The antibody Fv in this study covered a patch of strands, an acidic loop beside them and the edge of a helix on an FeS cluster biogenesis domain-containing protein from Bacillaceae. All structures and outcomes were computed, with the effect of each mutation judged from a predicted interface and never measured.

Target sequence: MVITEKAKTFITKVMEENEADTLRFTFEGAGCCGPQLGLSLDNPQTTDRLKNINGIQVAINEQMASIIEGVTFDAEETGEGVQFVLLGLNQCC

Starting Fv: VH: EVQLVESGGGLVQPGGSLRLSCAASGFTSSNLNMHWVRQAPGKGLEWVAYIRADDGSTSYADSVKGRFTISADTSKNTAYLQMNSLRAEDTAVYYCARTSVLRLYSSGLAYWGQGTLVTVSS VL: DIQMTQSPSSLSASVGDRVTITCRASQSISNDLAWYQQKPGKAPKLLIYSASILQSGVPSRFSGSGSGTDFTLTISSLQPEDFATYYCQQKKNFPYTFGQGTKVEIK

The predicted pose of the binder on its target:
Amino acid sequence: MVITEKAKTFITKVMEENEADTLRFTFEGAGCCGPQLGLSLDNPQTTDRLKNINGIQVAINEQMASIIEGVTFDAEETGEGVQFVLLGLNQCC
Amino acid sequence: EVQLVESGGGLVQPGGSLRLSCAASGFTSSNLNMHWVRQAPGKGLEWVAYIRADDGSTSYADSVKGRFTISADTSKNTAYLQMNSLRAEDTAVYYCARTSVLRLYSSGLAYWGQGTLVTVSS
Amino acid sequence: DIQMTQSPSSLSASVGDRVTITCRASQSISNDLAWYQQKPGKAPKLLIYSASILQSGVPSRFSGSGSGTDFTLTISSLQPEDFATYYCQQKKNFPYTFGQGTKVEIK
């Protein structure tokens, strides 16, 4: 997984504000084009794989570990503020 | 666990004013982003207003522009809707609603309060 | 402003039926669309965001599709608890307008 500098800036701010030490990537089920990922600031589960990526402590759901290898975690400014995006996942439908 | 609780609804005469509050609890985020959505009795949902607390930017529906003001007090984790020059058509249940603090893609309004009733009647 | 038009306004269906609700935007909103369920006396509940992404905890019988101006919510096998009113909302540009709603009645 790649975490862009922009995503790092904003996710670090969110993590600090919520007193969270880890960014958790969760399995949200099968979508129409493959698995869907979620984000959480909850503590890692014992089955999660732990990595440090661009200075961010990341917990990855075991089912998603191989899929996350080709994914980029990025951020965008919108009228509602910053939103995060996962690039490199399938986007059919 | 995130909870949103609206308060401040009630009966008010046309031309009157009322201030609604939306207290957020169950997280420690200081960045309070909030929507107000209303529903007139037997009618559909109408988006009313939004505040982005970090830069103070706001947006309003045309039906309330110039009469309603949304604000936030991040130290109290509370958003407000000041409603002035109230009209009969402003009678509705008012909900506060927000996205997750981790907004992935174009996230929807995942959290809603139970609503507060505003009745504007002579 | 972007106007959202839902159809039908209401429908009646039997348990187990496939139900389809459509939402049309007056201009392209890409995939910036959410679907909500509302039961009488309750706040709305988010079902689908970004047109097709299922909110956590929502049953897999719900699905969303479409992009641009034409969007669809599908309930693959209607259950008794799906008796509700359904709303779409565009989140492309302020004001974030809702559709008029579709009431689903179970026969």

Numbering runs sequentially along each chain. Binder residues carry the prefix VH or VL, and unprefixed residues belong to the target. At the start, CDR-H3 lay across the strands around Leu39 and Phe84, both chains surrounded Glu80 in the loop, and CDR-H1 reached Glu17 in the helix. Each variant was built on and compared with the working design, the best one found up to that point.

## Variant 1: charges for two tyrosines

With VH p.Tyr50Asp in CDR-H2 and VH p.Tyr105Arg in CDR-H3, computed binding went down sharply. VH Tyr50 had packed against Glu80 and hydrogen-bonded to its backbone. VH Tyr105 had paired backbone to backbone with Phe84, rested on Val85 and hydrogen-bonded to the Leu86 backbone.

The variant could not be placed reliably on the target. An aspartate near Glu80 may have been repelled, and arginine may have replaced the ring on Val85 poorly. The starting Fv remained the working design.

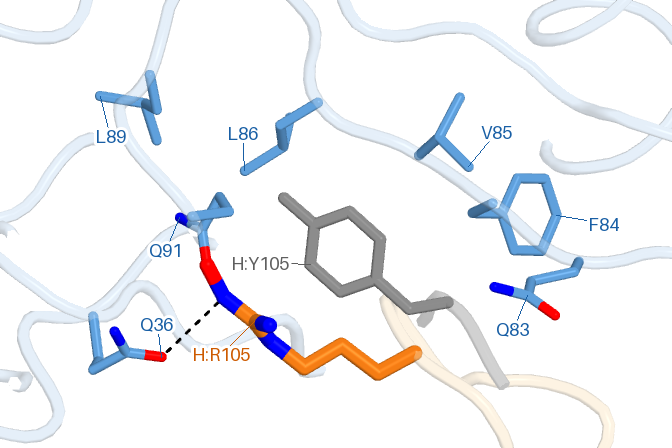
VH p.Tyr105Arg near Phe84, Val85 and Leu86, with the old side chain in gray, the new one in orange and target residues in blue. The close-ups each come from a single predicted structure, whose polar contacts are dashed; the text follows the consensus of the predictions, so the two can differ.

## Variant 2: VH 106 and VL 94

VH p.Ser106Ala in CDR-H3 and VL p.Phe94Arg in CDR-L3 were together expected to hurt badly. VH Ser106 had only grazed Gln83, while VL Phe94 had lain against Gly79. Glycine leaves the backbone exposed, which can suit a flat ring, so losing the phenylalanine was the likelier cause. No dependable pose emerged to check this, and both mutations were dropped.

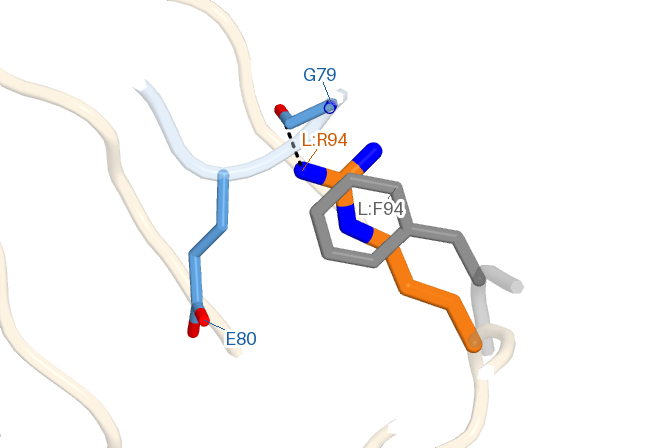
VL p.Phe94Arg beside Gly79 and Glu80.

## Variant 3: VH 103 and VL 56

Combining VH p.Arg103Tyr in CDR-H3 with VL p.Ser56Ala in CDR-L2 sent computed binding far down. VH Arg103 had hydrogen-bonded to Thr78 and the backbones of Gly81, Val82 and Phe84, and packed on Glu80 and Gln83. VL Ser56 had merely brushed Glu28.

The new arrangement was too uncertain to read. Tyrosine probably could not replace arginine's reach and multiple hydrogen-bond donors, and the pair was discarded.

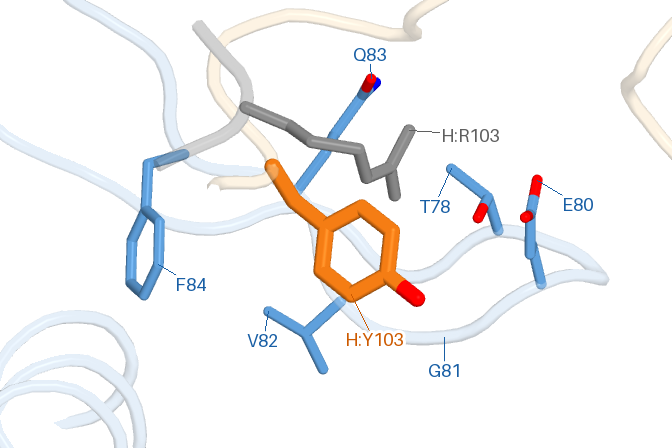
VH p.Arg103Tyr among Thr78, Glu80, Gly81, Val82, Gln83 and Phe84.

## Variant 4: VH 106 and VL 54

Computed binding went up with VH p.Ser106Asn in CDR-H3 and VL p.Leu54Tyr in CDR-L2. VL Leu54 had made no lasting contact, but the tyrosine packed on Gly31 and Gln36, and its backbone hydrogen-bonded to Gln36. VH Asn106 stayed marginal, near Glu80 and Gln83.

The new CDR-L2 foothold plausibly outweighed the loss of the VH Arg103 bond to Val82 and the VL Phe94 contact with Gly79. Both mutations entered the working design.

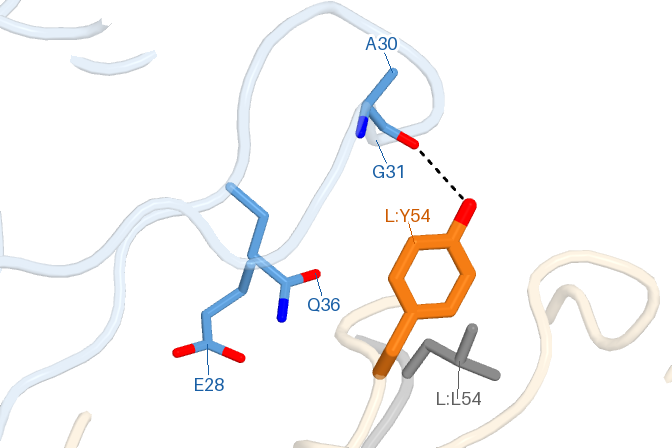
VL p.Leu54Tyr with Glu28, Ala30, Gly31 and Gln36.

## Variant 5: two tryptophans

Introducing VH p.Tyr105Trp and VL p.Phe94Trp lowered computed binding. VH Trp105 kept the Phe84 pairing and the packing on Val85 and Leu86, but not the hydrogen bond to the Leu86 backbone. VL Trp94 pressed on Glu80, which the phenylalanine had only skimmed, while VL Tyr96 lost its hydrogen bond to that glutamate. Larger rings apparently did not repay the lost polar contacts, and neither was kept.

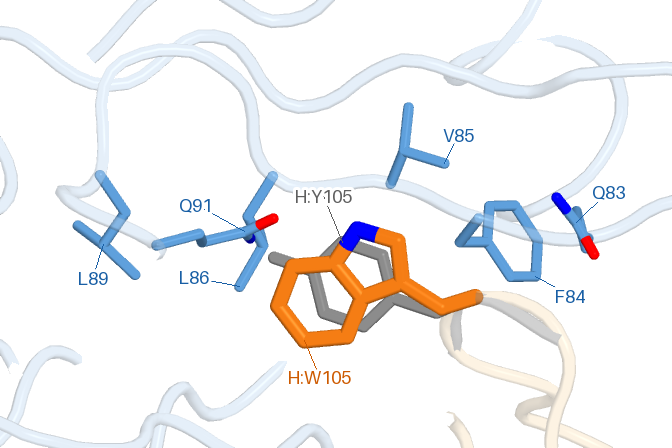
VH p.Tyr105Trp alongside Phe84, Val85 and Leu86.

## Variant 6: VH 105 and VL 53

A large drop in computed binding followed VH p.Tyr105Lys with VL p.Ile53Leu in CDR-L2. The VL leucine packed on Gln36 just as isoleucine had. VH Lys105 held the Phe84 pairing and lay on Gln83 and Val85, but let go of Leu86, and VH Leu104 slipped off Val85. A flexible, charged chain seemed a poor fit for this hydrophobic stretch of strand. The working design was unchanged.

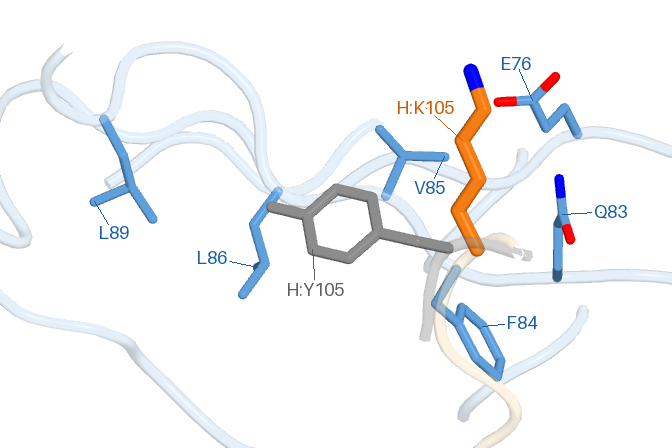
VH p.Tyr105Lys near Gln83, Phe84, Val85 and Leu86.

## Variant 7: VH 30 and VH 52

VH p.Ser30Thr in CDR-H1 and VH p.Arg52Lys in CDR-H2 left computed binding about level. The threonine preserved the hydrogen bond to Glu17 and added packing there, as did nearby VH Thr28. The lysine still touched Gly81 but lacked arginine's salt bridge with Glu77 and hydrogen bond to the Thr78 backbone. Gain and loss may have cancelled, or neither mattered much. The pair was not adopted.

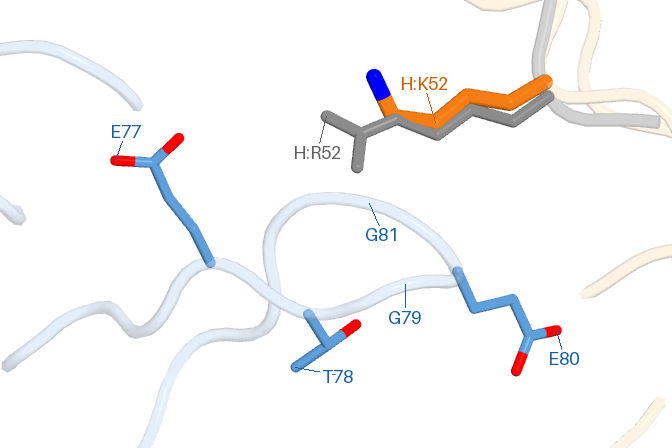
VH p.Arg52Lys facing the stretch from Glu77 to Gly81.

## Variant 8: VL 53 and VL 96

VL p.Ile53Arg in CDR-L2 and VL p.Tyr96Leu in CDR-L3 were jointly expected to help. The arginine kept the packing on Gln36 and added a hydrogen bond to the Leu37 backbone, which isoleucine's side chain cannot make. The leucine still packed on Glu80 but gave up tyrosine's hydrogen bond to it.

VH His35 now packed on Glu80 and VL Phe94 regained Gly79, perhaps because the smaller leucine let the loop settle. VH Leu104 traded Val85 for Gly38, and VL Ser56 lost a hydrogen bond to Glu28. Both mutations were carried forward.

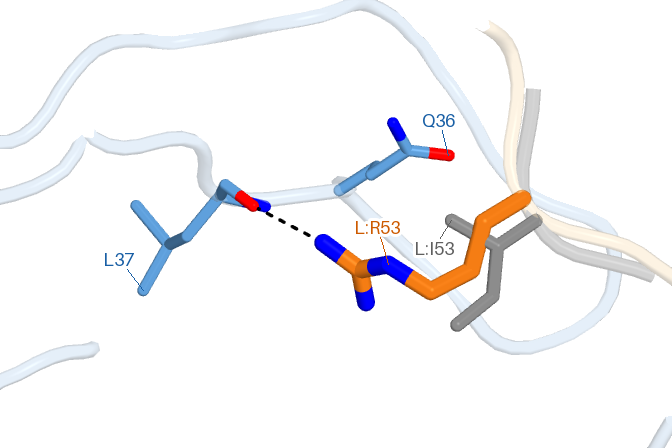
VL p.Ile53Arg next to Gln36 and Leu37.

## Variant 9: small polar residues in CDR-L3

Under VL p.Lys91Ser and VL p.Phe94Thr, computed binding fell steeply. VL Lys91 had formed a salt bridge with Glu80, and VL Phe94 had covered Gly79 and Glu80. The prediction no longer settled on a trustworthy complex. Removing both the countercharge and the cover probably left the acidic loop poorly held, and the variant was set aside.

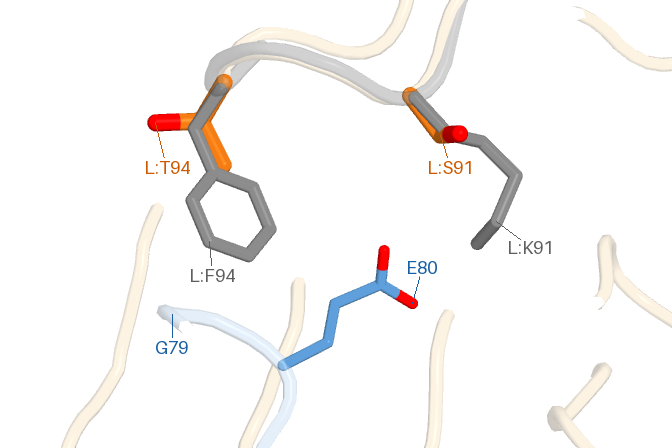
VL p.Lys91Ser and VL p.Phe94Thr near Gly79 and Glu80, with the variant overlaid on the earlier design's pose.

## Variant 10: two isoleucines

VH p.Leu104Ile in CDR-H3, paired with the reversion VL p.Arg53Ile, was expected to hurt. VH Leu104 had reached Gly38, Leu39, Phe84 and Leu86, whereas isoleucine, which branches closer to the backbone, retained only Gly38 and Leu39. VL Ile53 lost the Leu37 bond and hardly met Gln36. Either loss could explain the result, despite a restored bond from VL Ser56 to Glu28. Neither mutation was retained.

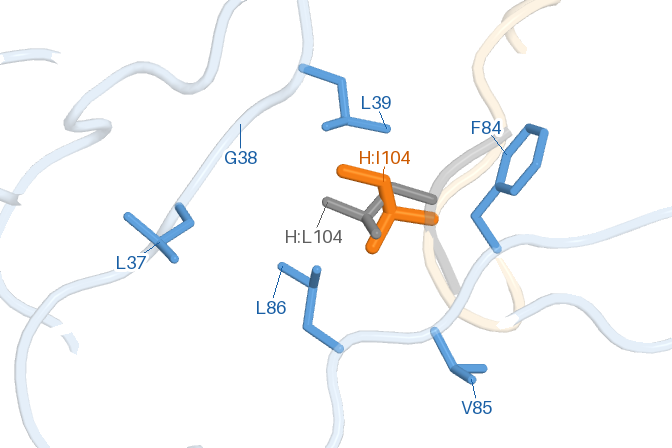
VH p.Leu104Ile among Gly38, Leu39, Phe84 and Leu86.

## Variant 11: VH 99 and VH 103

Computed binding went down when VH p.Thr99Asn accompanied VH p.Arg103Tyr in CDR-H3. VH position 99 remained at the fringe of Glu80. VH Arg103 had been forming a salt bridge with Glu80 and hydrogen bonds to Thr78, Gly81, Gln83 and Phe84, but the tyrosine only glanced off Leu39 and Phe84. Extra packing by VH Leu102 and VH Leu104 apparently could not replace that network, so the working design stood.

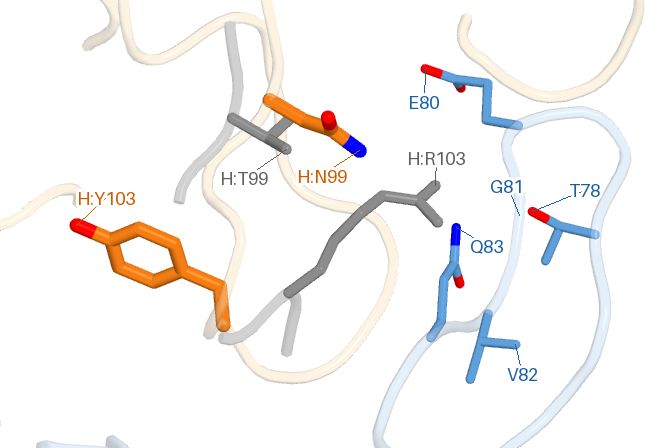
VH p.Arg103Tyr and VH p.Thr99Asn with Thr78, Glu80, Gly81 and Gln83.

## Variant 12: two histidines in CDR-H1

VH p.Thr28His with VH p.Ser30His made little difference to computed binding. VH His28 kept the packing on Glu17 and Asn18 and added a hydrogen bond to the Glu17 backbone. VH His30 packed on Glu17 in place of serine's hydrogen bond. The helix edge seemed tolerant of such exchanges, and the histidines were not taken up.

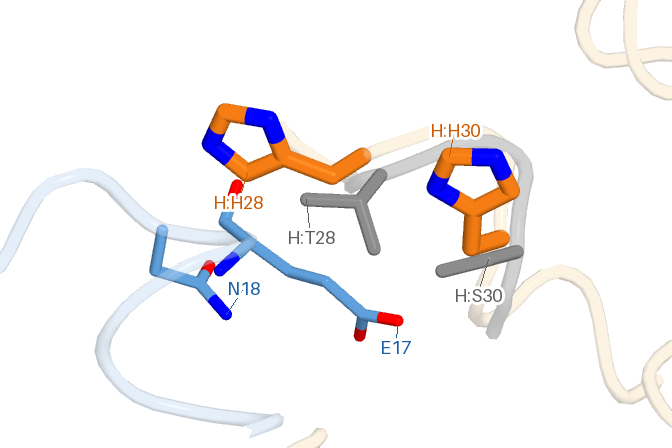
VH p.Thr28His and VH p.Ser30His beside Glu17 and Asn18.

## Variant 13: VH 99 and VH 100

At the start of CDR-H3, VH p.Thr99Arg and VH p.Ser100Pro raised computed binding. The arginine only skirted Glu80 and Gln83, and the proline, like the serine before it, had no stable target contact.

The visible changes lay farther along the loop. VH Leu104 gained packing on Leu37, Phe73 and Val85, while VH Arg103 released Thr78 and Gln83. Proline restricts the backbone and may have seated the leucine more deeply, and the added positive charge may have suited the acidic surroundings. Both mutations joined the working design.

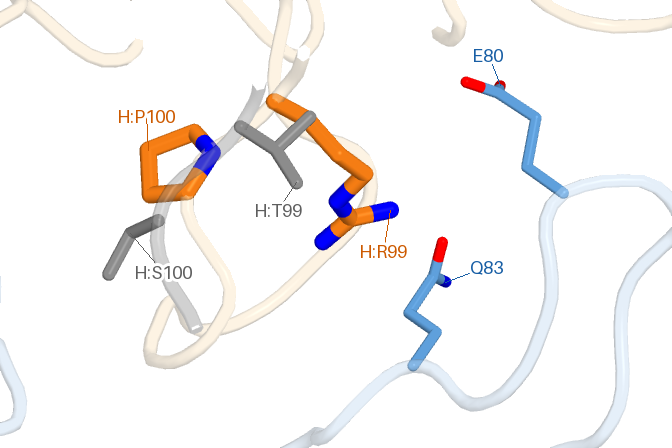
VH p.Thr99Arg and VH p.Ser100Pro with Glu80 and Gln83.

## Variant 14: VH 105 and VL 54

Computed binding declined with VH p.Tyr105Phe and the reversion VL p.Tyr54Leu. Phenylalanine preserved the Phe84 pairing and Val85 packing but, lacking a hydroxyl, made no bond to Leu86. VL Leu54 lost the backbone hydrogen bond to Gln36, and VL Arg53 came off that residue too. Both tyrosines were kept, although their contributions could not be separated.

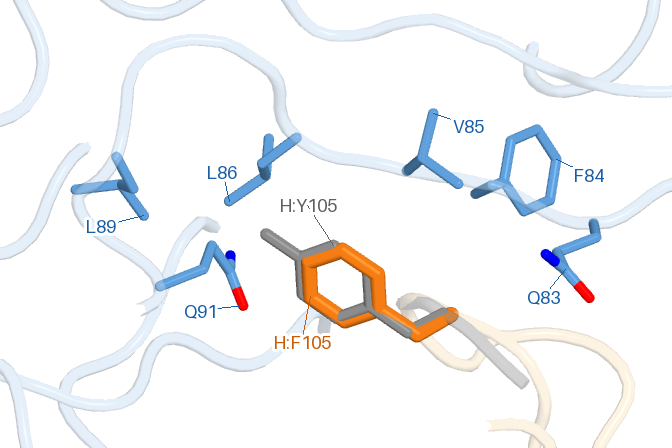
VH p.Tyr105Phe against Phe84, Val85 and Leu86.

## Variant 15: VH 105 and VL 94

The combination of VH p.Tyr105Met and VL p.Phe94Tyr was expected to hurt greatly. Methionine held Phe84 and Val85 but missed the Leu86 bond, and VH Leu104 lost Leu37. VL Tyr94 gained a hydrogen bond to Glu80 while leaving Gly79.

VH Arg99 formed a salt bridge with Glu80 and VH Arg52 packed on it, but VH His35 lost its hold there. The new contacts may simply have displaced a better arrangement. The variant was not kept.

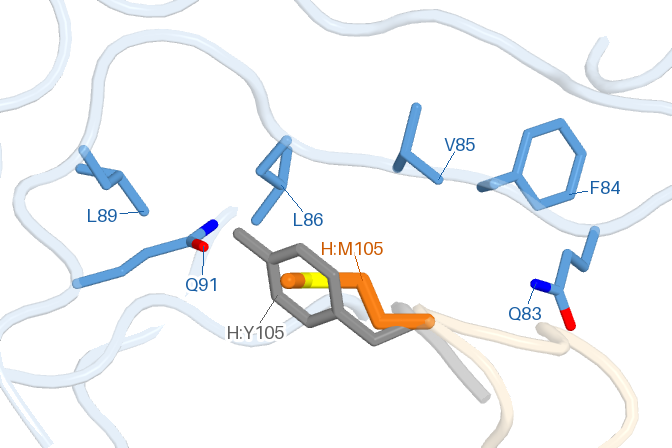
VH p.Tyr105Met near Phe84, Val85 and Leu86.

## Variant 16: VH 28 and VH 106

With VH p.Thr28Tyr in CDR-H1 and VH p.Asn106Trp in CDR-H3, computed binding dropped a long way. VH position 28 stayed in faint contact with Glu17 and Asn18. Unlike the marginal asparagine, VH Trp106 packed on Thr78, Glu80 and Gln83 and hydrogen-bonded to the latter two. VH Phe27 and VH Arg99 also gained contacts. These additions did not explain the decline, and the pair was dropped.

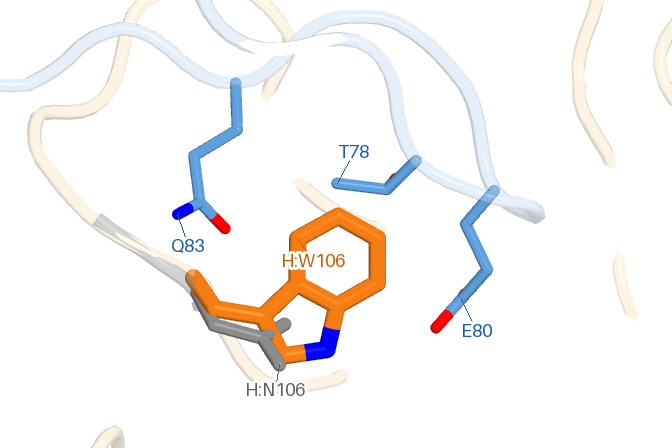
VH p.Asn106Trp with Thr78, Glu80 and Gln83.

## What the predictions favored

Variant 13 was the best design overall, with a confidently modelled interface and computed binding far above the start. It carried VH p.Thr99Arg, p.Ser100Pro and p.Ser106Asn, and VL p.Ile53Arg, p.Leu54Tyr and p.Tyr96Leu.

Final Fv: VH: EVQLVESGGGLVQPGGSLRLSCAASGFTSSNLNMHWVRQAPGKGLEWVAYIRADDGSTSYADSVKGRFTISADTSKNTAYLQMNSLRAEDTAVYYCARRPVLRLYNSGLAYWGQGTLVTVSS VL: DIQMTQSPSSLSASVGDRVTITCRASQSISNDLAWYQQKPGKAPKLLIYSASRYQSGVPSRFSGSGSGTDFTLTISSLQPEDFATYYCQQKKNFPLTFGQGTKVEIK

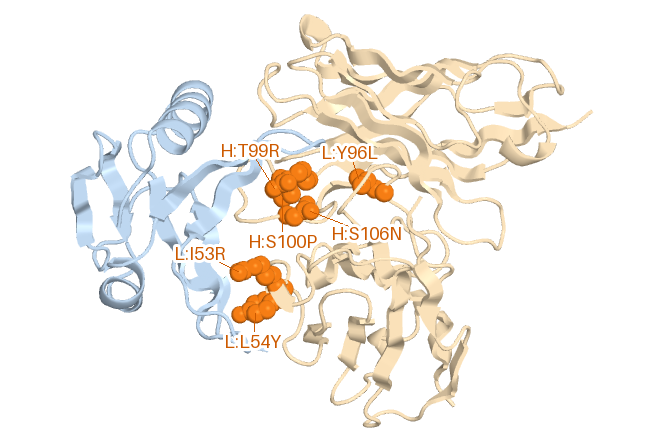
The final complex, with the target in pale blue, the binder in pale orange and side chains that differ from the start as orange spheres.

Because mutations came in pairs, preferences at single positions remained inferences. On the strands, the predictions favored hydrophobic side chains from CDR-H3, with VH Leu102 over Leu39 to Leu41 and VH Leu104 spanning the patch around Leu37, Phe73 and Phe84. Arginine and proline at VH 99 and 100 accompanied that broad packing. VH 105 was best left as tyrosine, since every replacement with a readable pose lost the Leu86 backbone bond.

Around Glu80, the favored binder offered a countercharge from VL Lys91, hydrogen bonds from VH His35 and VH Tyr50, and nonpolar cover from VL Phe94 and VL Leu96. At Gln36 it placed a long polar residue and an aromatic one, VL Arg53 and VL Tyr54. Arginine was preferred to tyrosine at VH 103, though it was not among the final model's main contacts. The helix edge at Glu17 accepted several polar side chains.

The predictions argued against replacing VH Tyr105 or VL Phe94, putting an acid beside Glu80 or removing its countercharge, and adding bulk merely to make more contacts.